Varying a minibinder against the GTPase Obg

The target is the Obg domain of the GTPase Obg from Photobacterium profundum.

Target sequence: MKFVDEAVIRADAGDGGNGTVSFRTEKYVPRGGPDGGDGGDGGDVYLLADENVNTLIDFRFERFHAAERGENGRGGNCTGHRGEDKILTVPVGTRAIDEETGEVIADLTDHGVKVMVSKGGFHGLGNTRFKSSVNRAPRQKSMGSKGEIRHLRLELLLL

Starting minibinder sequence: SIEAEFRAMSREDLIAYWQALLREMDAKLDALYAELYARRAALGSDTEGLSPENWTPEDREAARRTRERLKGLARRIIIAQRILQ

Here is the predicted structure of the unmutated complex.
Amino acid sequence: MKFVDEAVIRADAGDGGNGTVSFRTEKYVPRGGPDGGDGGDGGDVYLLADENVNTLIDFRFERFHAAERGENGRGGNCTGHRGEDKILTVPVGTRAIDEETGEVIADLTDHGVKVMVSKGGFHGLGNTRFKSSVNRAPRQKSMGSKGEIRHLRLELLLL
Amino acid sequence: SIEAEFRAMSREDLIAYWQALLREMDAKLDALYAELYARRAALGSDTEGLSPENWTPEDREAARRTRERLKGLARRIIIAQRILQ
Repeated sequence: MKFVDEAVIRADAGDGGNGTVSFRTEKYVPRGGPDGGDGGDGGDVYLLADENVNTLIDFRFERFHAAERGENGRGGNCTGHRGEDKILTVPVGTRAIDEETGEVIADLTDHGVKVMVSKGGFHGLGNTRFKSSVNRAPRQKSMGSKGEIRHLRLELLLL
Repeated sequence: SIEAEFRAMSREDLIAYWQALLREMDAKLDALYAELYARRAALGSDTEGLSPENWTPEDREAARRTRERLKGLARRIIIAQRILQ
């Protein structure tokens, strides 16, 4: 007889951080050149099979799991830090199914198998990236993109 | 003890009991999350605000009460599963 333990979770990858608009302070120049830095990428969400984890019960209690957002860029051409990844430890033999599509997106058959289940958003660009011969002090930036949001059904066959 | 109780059951009976415990836990947790969603929707928030970091103090207290109420059930589920494995 087959026994299946399961839990449905939401896995939110981190959004990308925004670029910024910033200008250097320069003597005798009304406004210095651009120095706005890029944002950092958002963190990804992974599943990691761990032979020492035997149940999905914690995922029944904690249904929302999120990786970190990438930091916004700063002046002085400072790039924002990448958001930290979220690692979800699951039993060996866990299968992850996209709840909306029914697609199996991970089958974690061995200890140490690590599979990305949600992709972090891409960073935005600081105004430094928009400098050109005709726009030497651009006031443009781009925003970070949204991280993936996935609803996963985690399944563990117990026999 | 709980473990002695479960080891005295037939395997078939323990399986049925374990499945019933899971259904009871899921029903109670589903009710909690439905209540949190409804409360957030009434405030004009969307479902994106259901991340625990975006919960109100009332949301956190409801989750805390529910988790406390379910501790005994969770313990029974873990012990039963361990014996069945």

All structures here are modeled, so read every effect on binding as a prediction, not a measurement.

The first variant changes the binder's leucine 29 to glutamate, tyrosine 33 to phenylalanine, leucine 70 to valine and glutamine 81 to glutamate. Predicted affinity falls sharply, and no reliable bound structure emerges. In the starting design, Leu29 and Leu70 rest against the target's Phe61, while Tyr33 and Gln81 hydrogen bond to the target's backbone at Phe61 and Asn54, respectively. A charge beside an aromatic ring or the loss of the tyrosine hydroxyl could be costly, but the effects can't be separated.

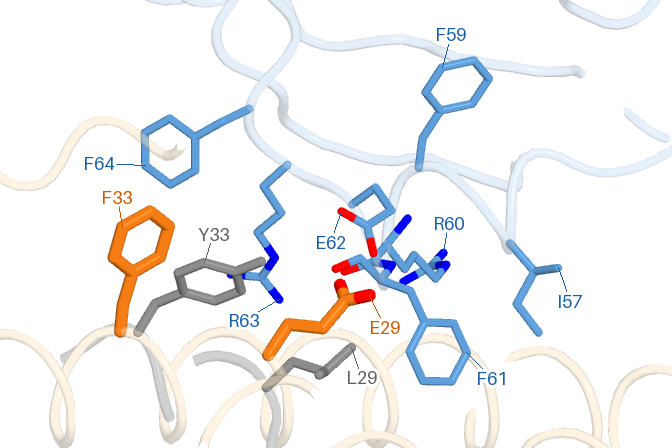
Tyrosine 33 to phenylalanine and leucine 29 to glutamate, overlaid on the earlier pose near target Arg60, Phe61 and Phe64, with old side chains gray, new ones orange and target residues blue. The close-ups each come from a single predicted structure, whose polar contacts are dashed; the discussion ignores those that don't recur across predictions.

Judged against the best design so far, still the starting one, changing tryptophan 18 to isoleucine and leucine 70 to aspartate weakens predicted binding. The broad ring of Trp18 spans the target's Phe3, Asp5 and Leu158, whereas isoleucine reaches only Phe3. Asp70 gives up leucine's contact with target Phe61, and the binder's Arg67 and Gln81 lose their hydrogen bonds to the target's backbone. New contacts with the ends of the target chain apparently don't compensate.

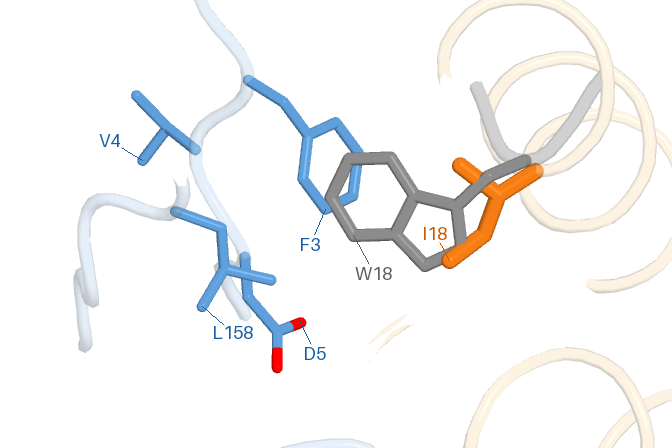
Tryptophan 18 to isoleucine, beside target Phe3, Asp5 and Leu158.

The next variant combines isoleucine 15 to valine, aspartate 26 to glutamate, glutamate 48 to lysine and leucine 50 to phenylalanine. The computed outcome is strongly negative, with no convincing placement on the target. Originally, Ile15 and Leu50 touch the target's Phe3 and Phe64, while Asp26 and Glu48 form salt bridges with its Arg60 and Arg10. Lysine at 48 could turn an attraction into a repulsion, though any of the edits may contribute.

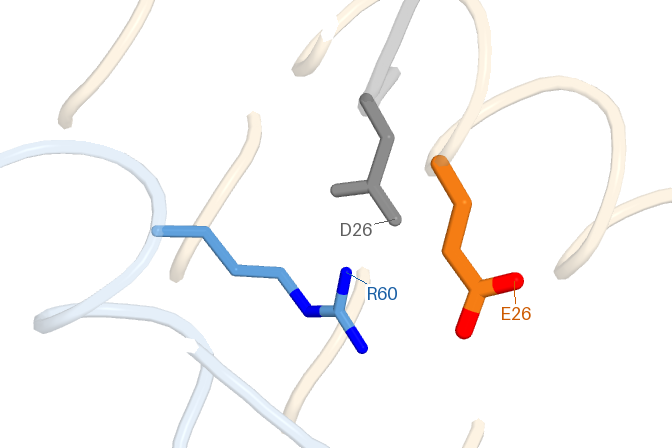
Aspartate 26 to glutamate, overlaid on the earlier pose beside target Arg60.

With methionine 25 to leucine as its only edit, the binder is expected to fall far short of the best design so far. Met25, on the second helix, lies against the target's Ile57 and Phe61. Leucine is also hydrophobic, but branched and less flexible. That may matter in these surroundings, although there is no dependable complex to show how.

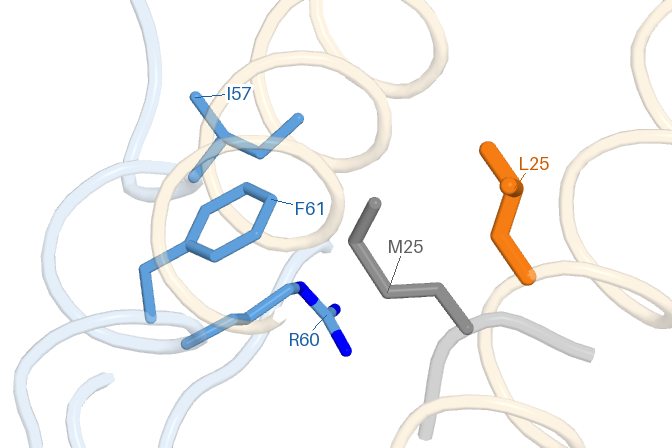
Methionine 25 to leucine, overlaid on the earlier pose near target Ile57, Arg60 and Phe61.

Another variant pairs leucine 50 to lysine with glutamine 81 to asparagine. Predicted affinity drops steeply, and the binder's position becomes uncertain. Lysine puts a charge where Leu50, in a loop, meets the target's Phe64. Asparagine keeps the amide of Gln81 but is a carbon shorter, so it may not reach the backbone of target Asn54. Either could account for the loss.

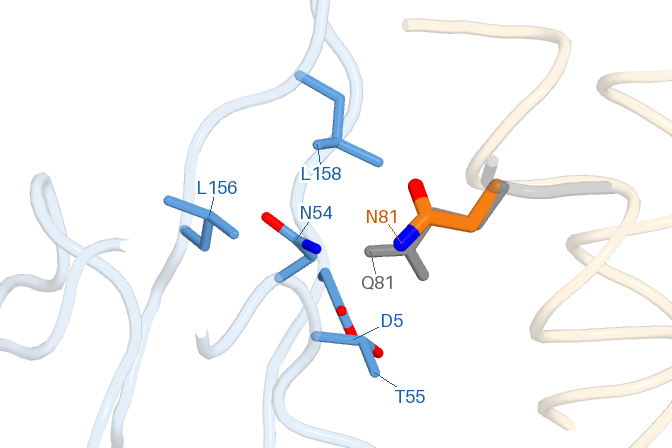
Glutamine 81 to asparagine, near target Asp5, Asn54 and Leu158.

Compared with the best design so far, tyrosine 33 to threonine with arginine 67 to isoleucine greatly diminishes modeled binding and leaves no clear docking arrangement. Both original residues hydrogen bond to the backbone of the target's Phe61. Tyr33 also leans on target Arg63 and Phe64, and Arg67 pairs with target Glu62. The short, branched replacements probably can't span those distances.

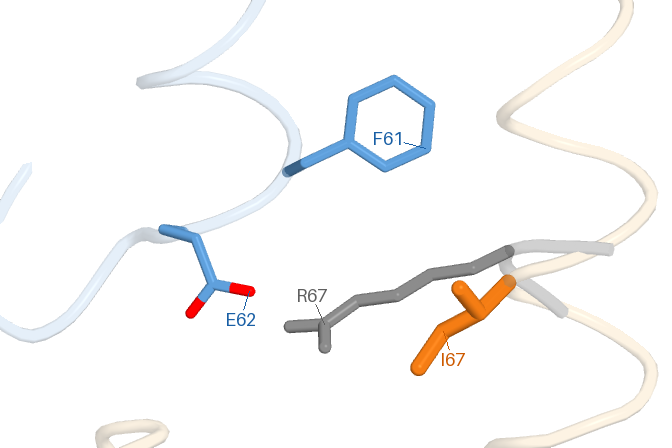
Arginine 67 to isoleucine, overlaid on the earlier pose near target Phe61 and Glu62.

For glycine 49 to arginine, the computed outcome is essentially flat. This loop glycine has no lasting contact with the target, while arginine forms a salt bridge with target Asp15. Elsewhere, the binder's Tyr33 gains a hydrogen bond to the target's backbone and its Gln85 loses one. Salt bridges often add little when water competes for the charges, which may apply here. The edit is not kept.

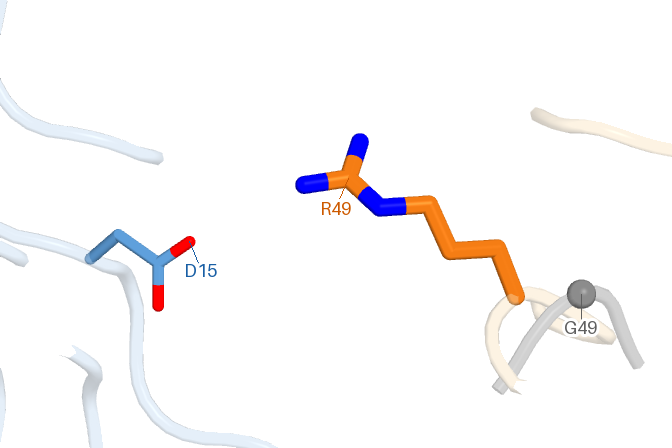
Glycine 49 to arginine, beside target Asp15.

When it carries leucine 50 to glycine, the binder is predicted to do far worse than the best design so far, with no well-defined bound position. Glycine removes the side chain that covers the target's Phe64 and makes a loop more flexible. Since this edit stands alone, it suggests that Leu50 matters for hydrophobic contact, for loop shape or for both.

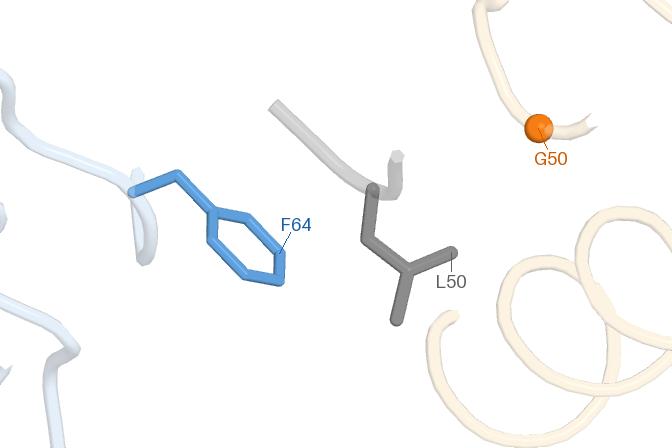
Leucine 50 to glycine, overlaid on the earlier pose beside target Phe64.

Next come isoleucine 15 to valine, methionine 25 to leucine, leucine 70 to tyrosine and isoleucine 78 to glutamate. Predicted affinity holds about level, so the starting design stays. Val15 still touches the target's Phe3, Leu25 its Ile57 and Phe61, and Tyr70 its Phe61. Glu78 meets target Thr55 and Ile57 but sits near the like charge of Asp58, to which the binder's Arg67 shifts its salt bridge. Leucine at 25, so damaging alone, is tolerated in this company.

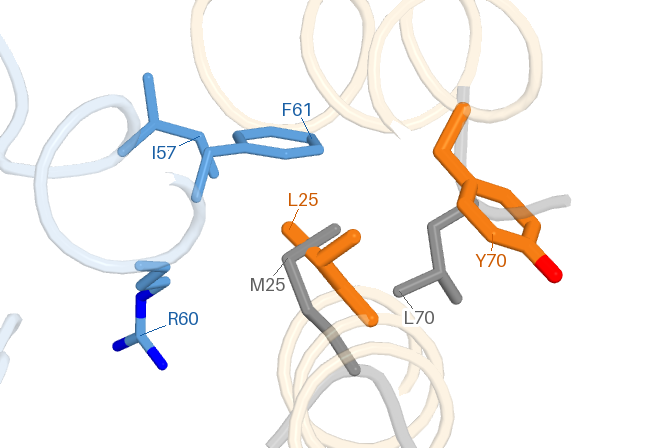
Methionine 25 to leucine and leucine 70 to tyrosine, near target Ile57, Arg60 and Phe61.

Against the best design so far, serine 51 to alanine with glutamine 81 to lysine gives much weaker predicted binding and no trustworthy complex. Ser51 only grazes the target's Phe64, whereas Gln81 bonds to the backbone of target Asn54 and rests on Leu158. Replacing that neutral amide with a longer, charged side chain seems the likelier cause, though this pair can't establish it.

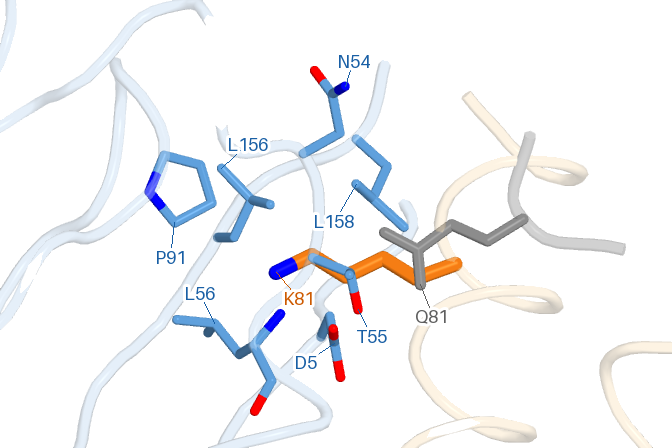
Glutamine 81 to lysine, overlaid on the earlier pose near target Asp5, Asn54 and Leu158.

Alanine 74 to valine, on the third helix, comes out positive for computed binding. Alanine touches only the target's Phe61, while valine also reaches Ile57, plausibly filling spare room on this hydrophobic patch. The gain comes even though the binder's Arg67 loses its hydrogen bond to target Phe61 and its salt bridge with Glu62. This variant becomes the best design so far.

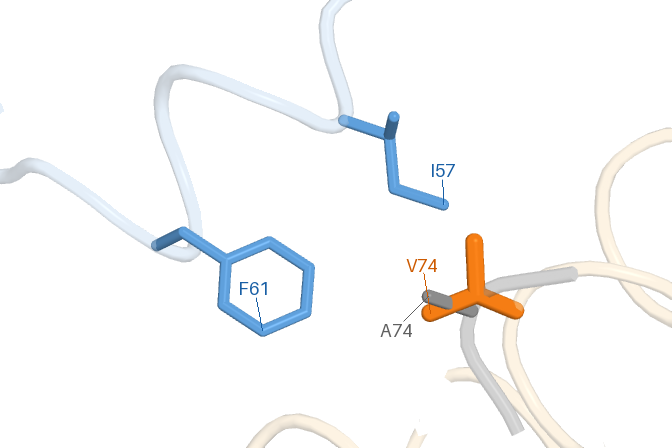
Alanine 74 to valine, beside target Ile57 and Phe61.

With glycine 49 to arginine and serine 51 to alanine added, the binder is expected to outbind the best design so far. Where Ser51 skims the target's Phe64 and Ala66, Ala51 settles against Phe64, and Arg49 finds no consistent partner this time. A methyl group suits an aromatic neighbor, but alanine is never tried alone, so the credit belongs to the pair. Both edits carry forward with Val74.

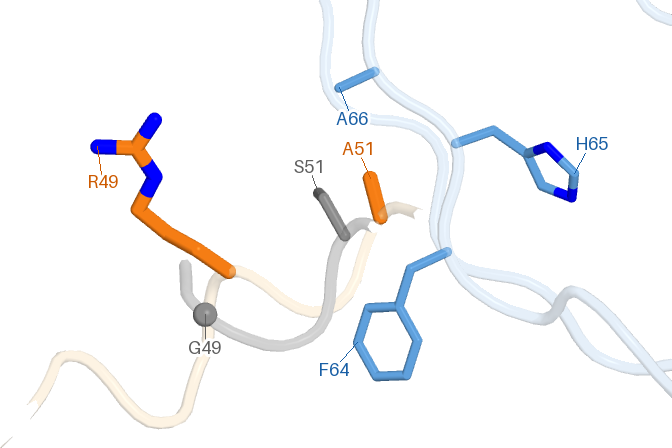
Serine 51 to alanine and glycine 49 to arginine, with target Phe64, His65 and Ala66.

The following variant changes arginine 11 to leucine, tryptophan 18 to leucine, glutamine 81 to isoleucine and leucine 84 to tyrosine. Predicted affinity worsens. Leu11 loses arginine's faint contacts, and Leu18 keeps the target's Phe3 but no longer reaches Asp5 or Leu158. Ile81 still touches target Leu158, but its side chain can't hydrogen bond to Asn54. Tyr84 extends beyond target Phe3 to Leu158 and Leu159, apparently without offsetting the losses.

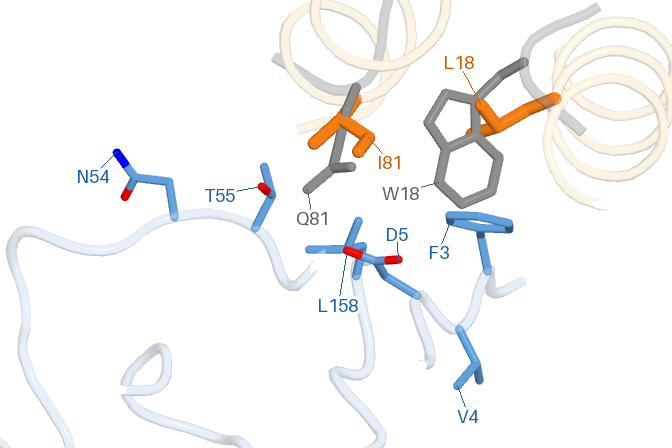
Glutamine 81 to isoleucine and tryptophan 18 to leucine, near target Phe3, Asp5, Asn54 and Leu158.

Judged against the best design so far, tyrosine 37 to arginine severely reduces predicted binding, and the binder can't be placed reliably. Tyr37 has no regular contact with the target, so the contacts don't explain this. It may help support the binder's own fold from its place on the second helix.

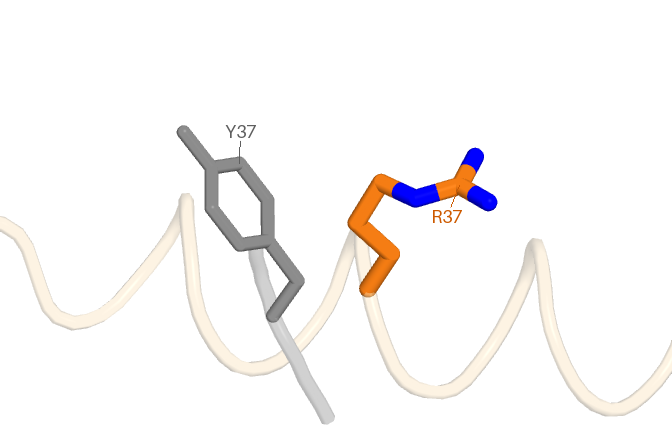
Tyrosine 37 to arginine, overlaid on the earlier pose, with no target residue close enough to draw.

Methionine 25 to leucine is now made alone on the best design so far, and the computed outcome is strongly negative. In this background Met25 lies against the target's Arg60 and Phe61. As in the starting design, the lone swap yields no credible bound structure, leaving the cause unclear.

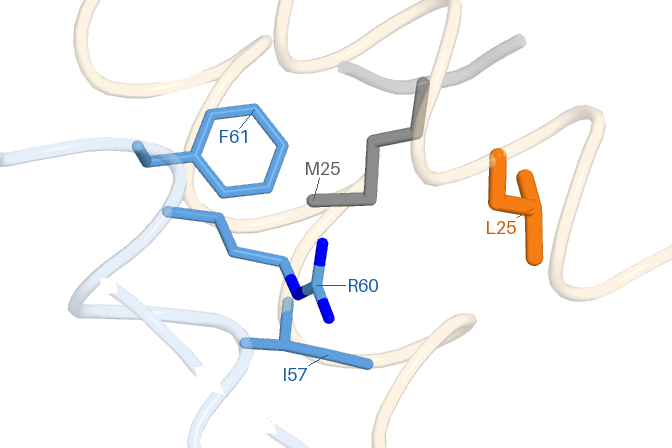
Methionine 25 to leucine, superimposed on the earlier pose with target Ile57, Arg60 and Phe61.

With tryptophan 18 to tyrosine and leucine 22 to asparagine, the binder is predicted to underperform the best design so far. Asn22 keeps leucine's contact with the target's Arg60 and adds hydrogen bonding to it. Tyr18, however, touches only target Phe3, just as isoleucine and leucine do. The pattern suggests that tryptophan's size matters, although every replacement for it comes with other edits.

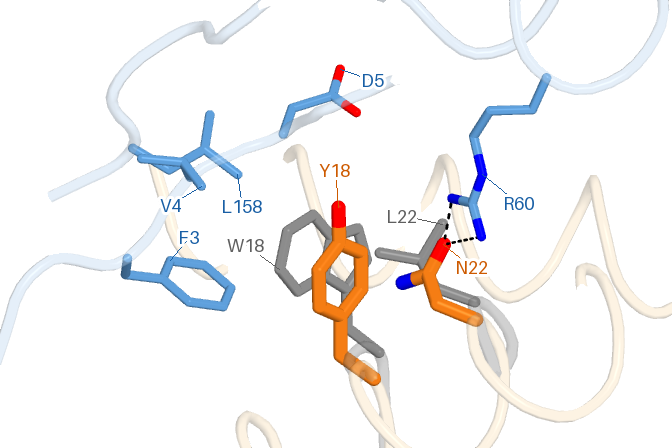
Tryptophan 18 to tyrosine and leucine 22 to asparagine, near target Phe3, Asp5, Arg60 and Leu158.

Another variant combines methionine 25 to leucine, leucine 32 to tyrosine, alanine 51 to serine and valine 74 to alanine. Predicted affinity improves, and all four edits are kept. Leu25 meets the target's Ile57 and Phe61 instead of Arg60 and Phe61. Ser51 stays on target Phe64, Ala74 retains Phe61 but loses Ile57, and position 32 has no lasting target contact before or after. Elsewhere, the binder's Glu48 gains a backbone hydrogen bond to target Arg10, and its Gln81 bonds to target Asp5. A subtle resettling of the interface could be responsible, but no single edit can claim the gain.

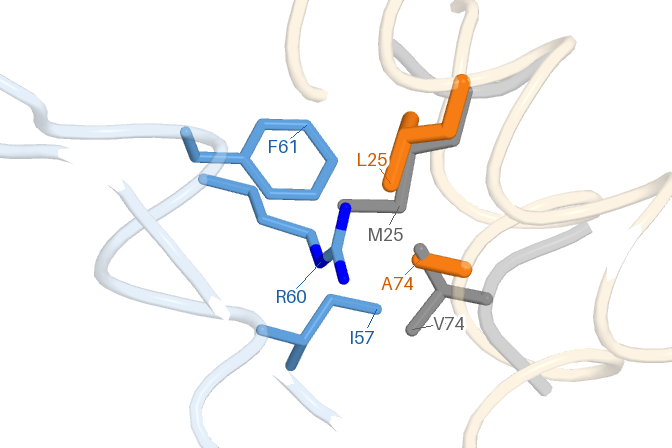
Methionine 25 to leucine and valine 74 to alanine, near target Ile57, Arg60 and Phe61.

That variant is the best overall, with predicted binding far better than at the start. Since positions 51 and 74 have reverted, it differs from the starting design only at Leu25, Tyr32 and Arg49, which here forms salt bridges with the target's Asp12 and Asp15.

Final minibinder sequence: SIEAEFRAMSREDLIAYWQALLRELDAKLDAYYAELYARRAALGSDTERLSPENWTPEDREAARRTRERLKGLARRIIIAQRILQ

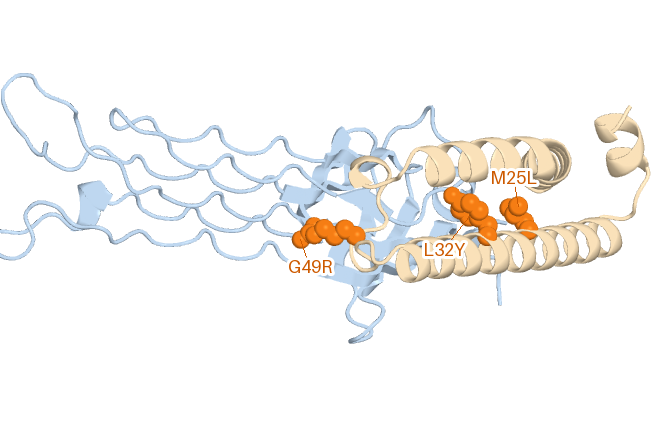
The whole final complex, with the target pale blue, the binder pale orange and side chains that differ from the start as orange spheres.

For this target, the predictions favor hydrophobic cover over Ile57 and Phe61, supplied by the binder's Leu25, Leu29, Leu70, Ala74, Ile77 and Ile78. The fit depends on context: valine at 74 helps alone yet is absent from the best design, and leucine at 25 fares well only alongside other edits. They also favor a large aromatic at binder position 18 to span target Phe3, Asp5 and Leu158, and leucine at 50 against target Phe64.

Around those patches, the favored design uses polar side chains with enough reach: Tyr33 bonds to the target's backbone, and Gln81 to target Asn54 and Asp5. The binder's Asp26 and Asp30 meet the target's Arg60 and Arg63, while its own Arg49 and Arg67 face acidic residues, though an extra salt bridge need not improve predicted binding. The predictions argue most directly against glycine at binder position 50, arginine at 37 and a lone swap to leucine at 25. Less directly, from combined edits, they disfavor shrinking Trp18, replacing Tyr33 or Gln81, and putting charges at 29, 50 or 70, where the binder meets the target's aromatic rings.